# Point mutations in a minibinder against the Veg protein

The target was the Veg protein from Lactobacillales, possibly a single domain of it. Its binding site consisted mainly of β-strands, with adjoining loops and part of a helix.

Target sequence: MNHNIASIKEDLKGRIGSRLTLTSQVGRKRQSEHNGVLAEMYPAVFVVDLDQGDHAVERVSYSYADVLTHSIELEFLDGETQLFG

Starting minibinder, 93 residues: SILPLLLGASPKDAEKAINGGEDAVFELLKKQGAESKKEVWYVIHARARSMHRITDPDDPDYEKYAEVVEFFRNYEPRDLKKLIRHIKKVAAQ

Folding the sequences together gives this model.
Amino acid sequence: MNHNIASIKEDLKGRIGSRLTLTSQVGRKRQSEHNGVLAEMYPAVFVVDLDQGDHAVERVSYSYADVLTHSIELEFLDGETQLFG
Amino acid sequence: SILPLLLGASPKDAEKAINGGEDAVFELLKKQGAESKKEVWYVIHARARSMHRITDPDDPDYEKYAEVVEFFRNYEPRDLKKLIRHIKKVAAQ
């Protein structure tokens, strides 16, 4: 389990372009789950393209702190199961 | 106000930046480590989504964060000036 921002950034850097499942916490006892692609990384945030159905995508960003605090969790589909978050 | 948390600044500094427009907001976030206006766009997006996710639905700011998040569905990073104008409008409600 990654416990610092630098380690999270390093792990994600190798996965730009990879498909993922993103789970986010919504309020107290709720989660939302989305599928998408890790599209871009910036020093403070990363960008994903989330599937919206019917071939539409929504480009959204999250901070690396969101992963560190488990506010979101990422699971990549590339044959290697890793939970970030 | 939603401005301090979206801009990562004190109420006074956030208010000054939003009233100074796109370039003032960029200078504020550049002090925080942002390297481009495109990054500023995504930083504000991530903050808005994070605040919408954790804010109690009964808090009057919940819907304001939702309105900011919704803006991003129809606009692109080149529209940073429009985003700043939208945030200013939403914050004033």

The binder's fourth helix lay along target strand residues R59 to Y62, between target Y42 and P43 at one end and target D66 at the other. All structures and outcomes were computed rather than measured, so real binding may differ.

## 1. R49G

R49G, in helix 4, was predicted to favor binding. The arginine had rested against target V60, whereas glycine made no lasting contact. However, binder S50 gained a hydrogen bond to target D66, and binder R53 settled against target Y62, suggesting that removing the bulky side chain let the helix seat better. The mutation was carried forward.

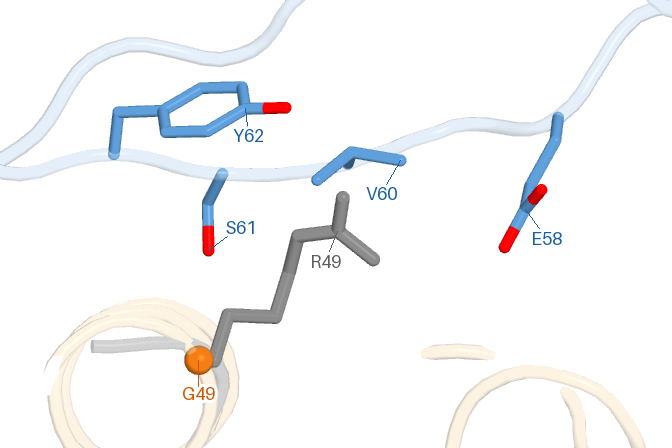
R49G near target E58, V60, S61 and Y62, with the old side chain in gray, the new in orange and target residues in blue. Here and below, any dashes link polar atoms that lie close in one sampled model; only those that persist from model to model count as bonds in the text.

## 2. E39F

Built from the running best, the E39F mutant was modelled as a far weaker binder. Binder E39, in helix 4, had lain against target Y42 and P43. With phenylalanine, the binder could not be placed reliably, so the contacts gave no explanation.

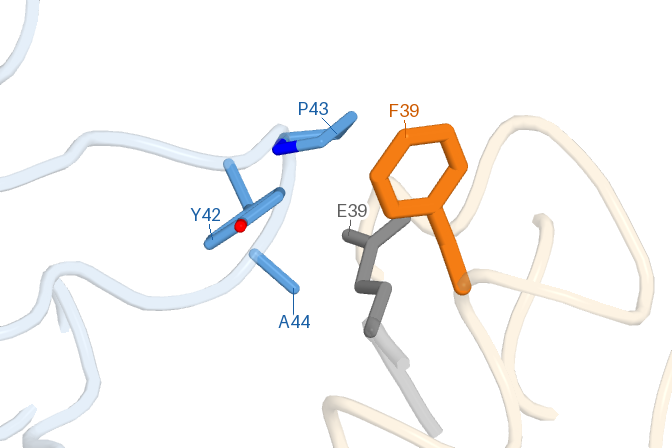
E39F beside target Y42, P43 and A44.

## 3. K38L

For predicted binding, K38L was inconsequential. This helix 4 lysine had formed a salt bridge with target E40, while leucine only grazed target Y42. The charge pair therefore appeared dispensable, but with nothing gained, K38 stayed.

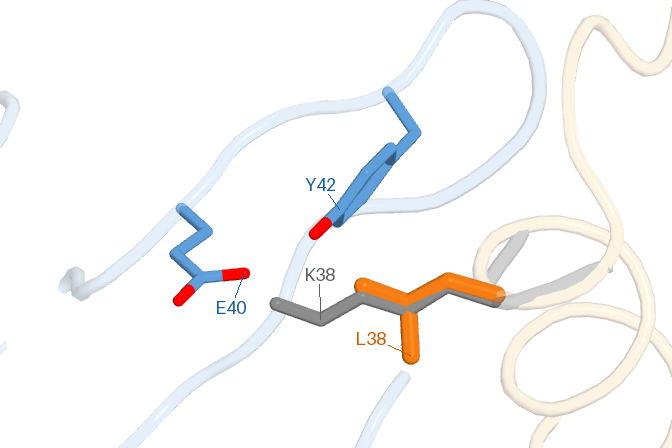
K38L beside target E40 and Y42.

## 4. E15K

Predicted affinity for the E15K mutant stayed about the same. Neither side chain at this helix 2 position engaged the target consistently, which probably explained why reversing the charge mattered little. E15 was retained.

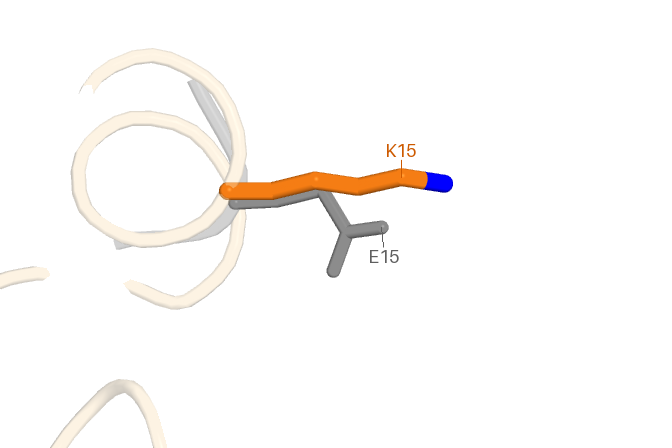
E15K, with no target residue close enough to show.

## 5. R53L

The R53L mutant greatly underperformed the running best in the predictions. In helix 4, R53 had formed a salt bridge with target D66, hydrogen-bonded to target S71 and leaned on target Y62. Leucine exchanged these for contact with target V26, apparently a poor substitute for arginine's reach and polar interactions.

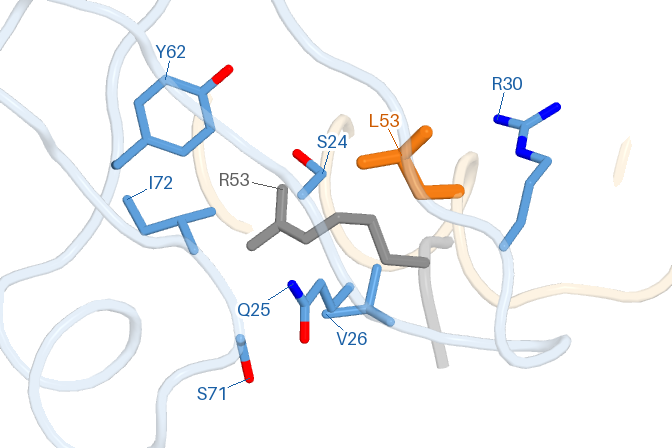
R53L among target residues including V26, Y62 and S71.

## 6. E39D

E39D was predicted to strongly disfavor binding. Aspartate preserved both the negative charge and the contacts with target Y42 and P43, although binder R53 lost its hydrogen bond to target S71. The shorter side chain may have shifted the helix, but the contacts did not fully explain so large a drop.

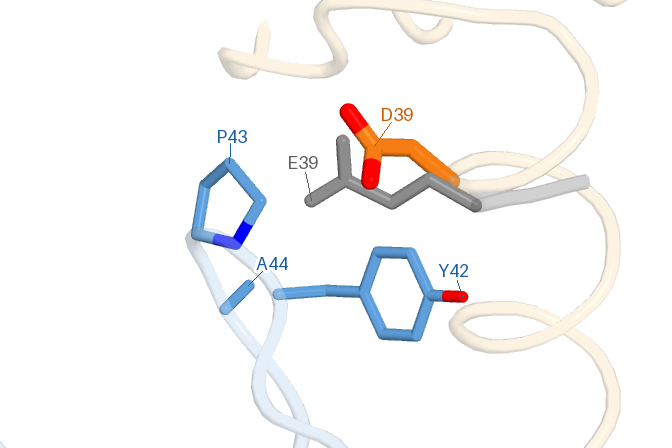
E39D beside target Y42, P43 and A44.

## 7. S50K

Made from the running best, the S50K mutant was the stronger predicted binder. In helix 4, the serine's hydrogen bond to target D66 became a salt bridge. Lysine is long, flexible and positively charged, and any of these properties could have suited the surface around that aspartate. S50K joined R49G in the running best.

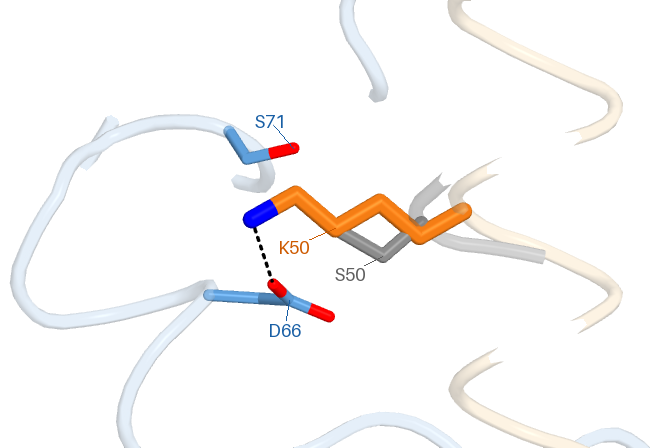
S50K near target D66 and S71.

## 8. A46L

For computed binding, A46L was very harmful. Binder A46, in helix 4, had sat against target S61 and Y62, with its backbone hydrogen-bonded to S61. The mutant yielded no dependable bound arrangement, plausibly because leucine did not fit where helix and strand approached so closely.

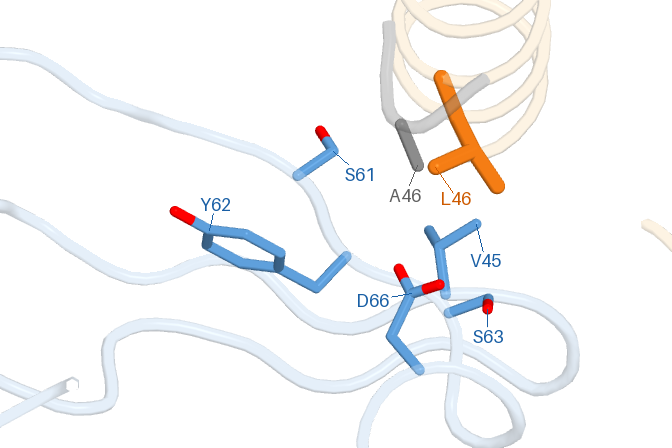
A46L among target V45, S61, Y62, S63 and D66.

## 9. K50I

Predicted affinity went down with K50I. The salt bridge to target D66 disappeared, and isoleucine only brushed target D66 and S71. Besides lacking charge, isoleucine is shorter than lysine and branches near the backbone, a shape that may have fitted poorly here.

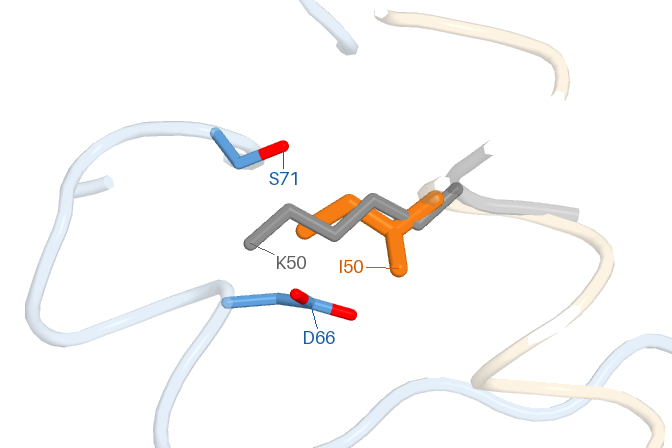
K50I near target D66 and S71.

## 10. H45Q

The H45Q mutant outperformed the running best in modelled binding. Histidine at this helix 4 position had rested on target V60. Glutamine kept that contact and added hydrogen bonds to the backbone of target R59 and S61 and to the S61 side chain. Its flexible amide, both a donor and an acceptor, probably matched the strand's available polar groups. H45Q was carried forward with R49G and S50K.

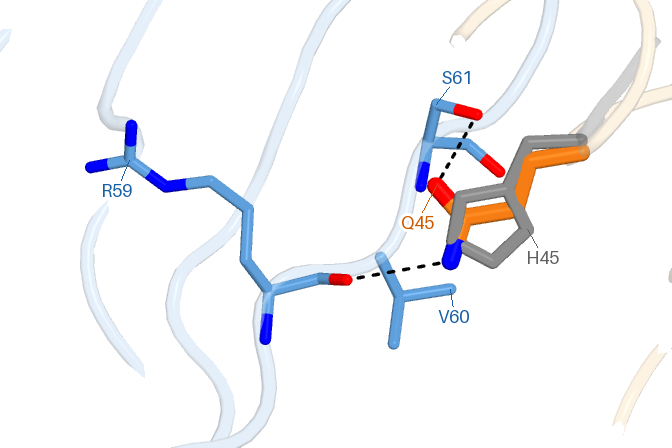
H45Q against target R59, V60 and S61.

## 11. E39L

E39L was computed to weaken binding greatly. In the running best, E39 touched target Y42 and P43 and hydrogen-bonded to the backbone of target A44. A leucine side chain cannot make that bond, although the mutant's placement was too uncertain to establish the cause.

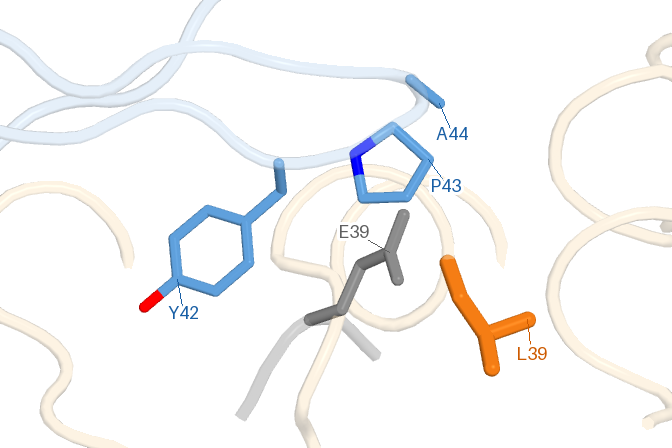
E39L laid onto the earlier design's pose, beside target Y42, P43 and A44.

## 12. V68I

The V68I mutant was predicted to bind about as well as the running best. Neither valine nor isoleucine at this helix 5 position held a contact with the target, consistent with a conservative change outside the interface. V68 stayed.

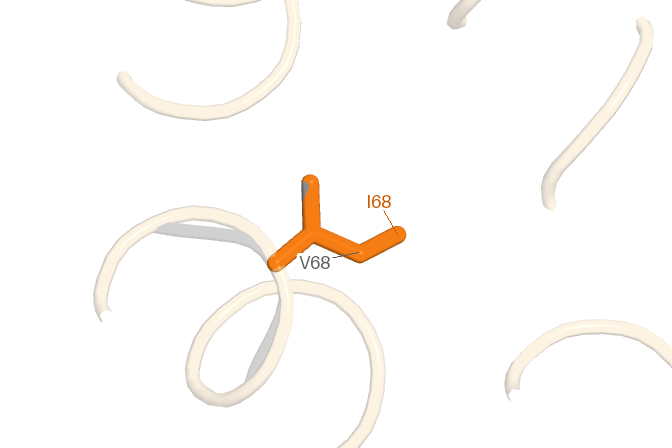
V68I, with no target residue near enough to draw.

## 13. K50M

For expected binding, K50M made little difference, and lysine was kept. Methionine gave up the salt bridge and made only glancing contact with target D66, so charge appeared inessential here. Since serine and isoleucine both fared worse than lysine, a long, unbranched side chain may have mattered more.

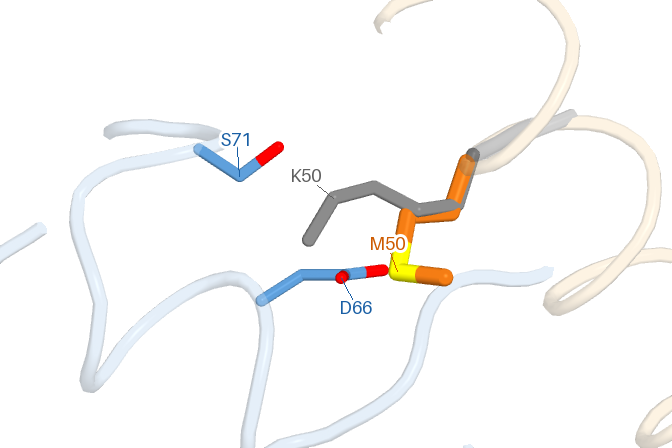
K50M near target D66 and S71.

## 14. Q45V

Predicted affinity fell sharply with Q45V. Valine lost the hydrogen bonds to target R59 and S61 and the contact with target V60, and scarcely reached S61. Binder R53 regained its hydrogen bond to target S71, but this did not compensate. Valine was probably too short and nonpolar to engage the strand.

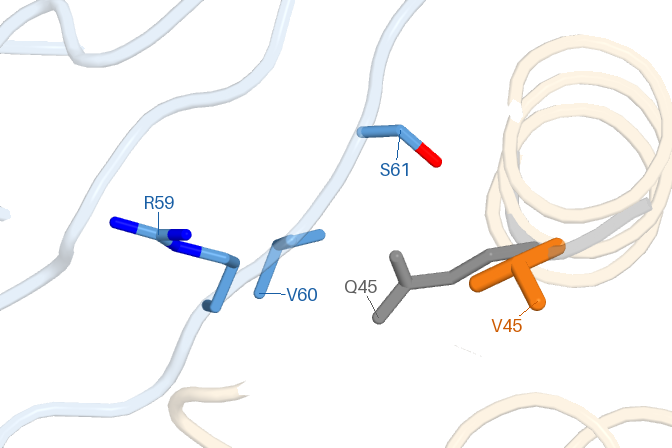
Q45V near target R59, V60 and S61.

## 15. R53V

The R53V mutant fell far short of the running best in computed binding. Arginine had provided a salt bridge to target D66, contact with target Y62 and a hydrogen bond between its backbone and that of target G27. Valine merely skimmed target Q25. As with leucine, a shorter, nonpolar residue seemed unable to anchor this end of the interface.

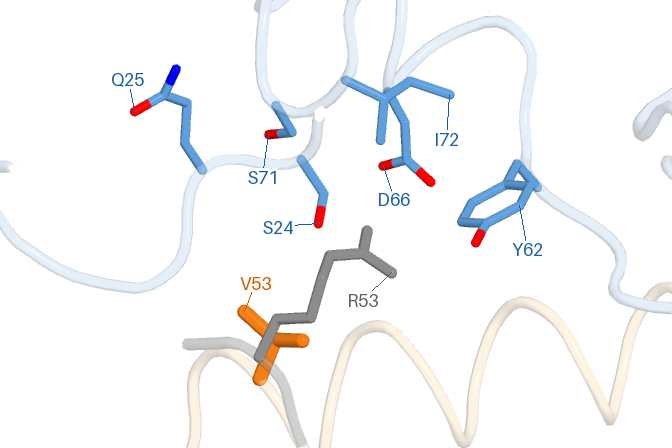
R53V among target residues including Q25, Y62 and D66.

## 16. Y42W

Y42W, in the binder's helix 4, had a neutral predicted influence on binding. Like tyrosine, tryptophan lay against target Y42, V47, R59 and S61, and its backbone hydrogen-bonded to target S61. This patch appeared to accept either aromatic side chain, and tyrosine was retained.

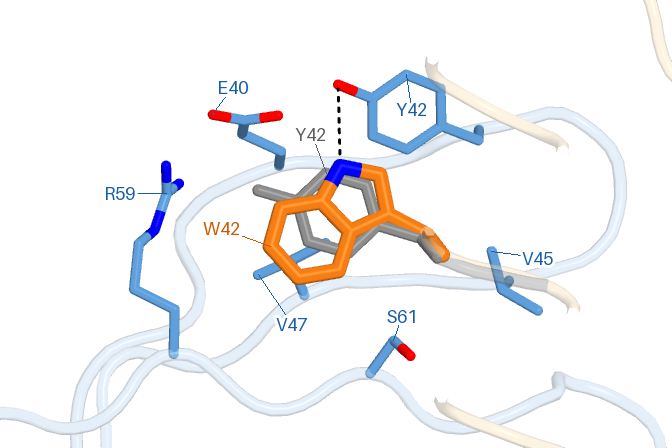
Binder Y42W among target residues including Y42, V47, R59 and S61.

## Final design and target preferences

The best design overall combined R49G, S50K and H45Q, and was predicted to bind far better than the starting design, with a confidently modelled interface.

Final sequence: SILPLLLGASPKDAEKAINGGEDAVFELLKKQGAESKKEVWYVIQARAGKMHRITDPDDPDYEKYAEVVEFFRNYEPRDLKKLIRHIKKVAAQ

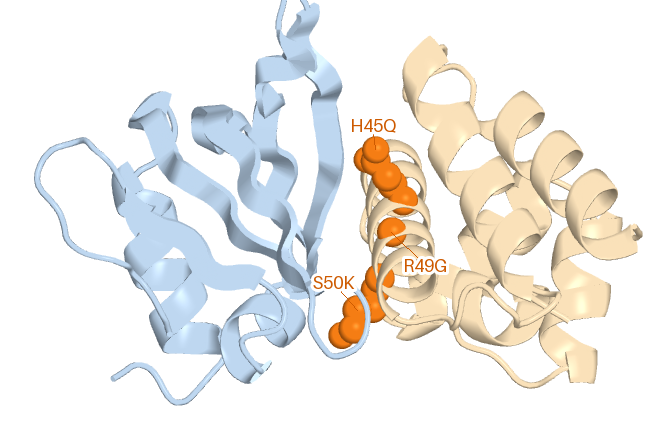
The final complex, with the target in pale blue, the binder in pale orange and side chains that differ from the start as orange spheres.

The predictions favored a helix seated closely against target R59 to Y62. On the binder, this meant a hydrogen-bonding glutamine at 45, a small residue at 46, glycine over arginine at 49, and either tyrosine or tryptophan at 42. Glutamate at binder position 39 suited target Y42, P43 and A44. Near target D66, the preference was for arginine at binder position 53 and a long, unbranched residue, lysine or methionine, at 50. Binder E35, V43 and R73 also contacted the target but were not varied.

The predictions most strongly disfavored replacing binder E39, even with aspartate, enlarging A46 to leucine, or placing branched, nonpolar residues at 45 or 53. Isoleucine at 50 carried a smaller but clear penalty.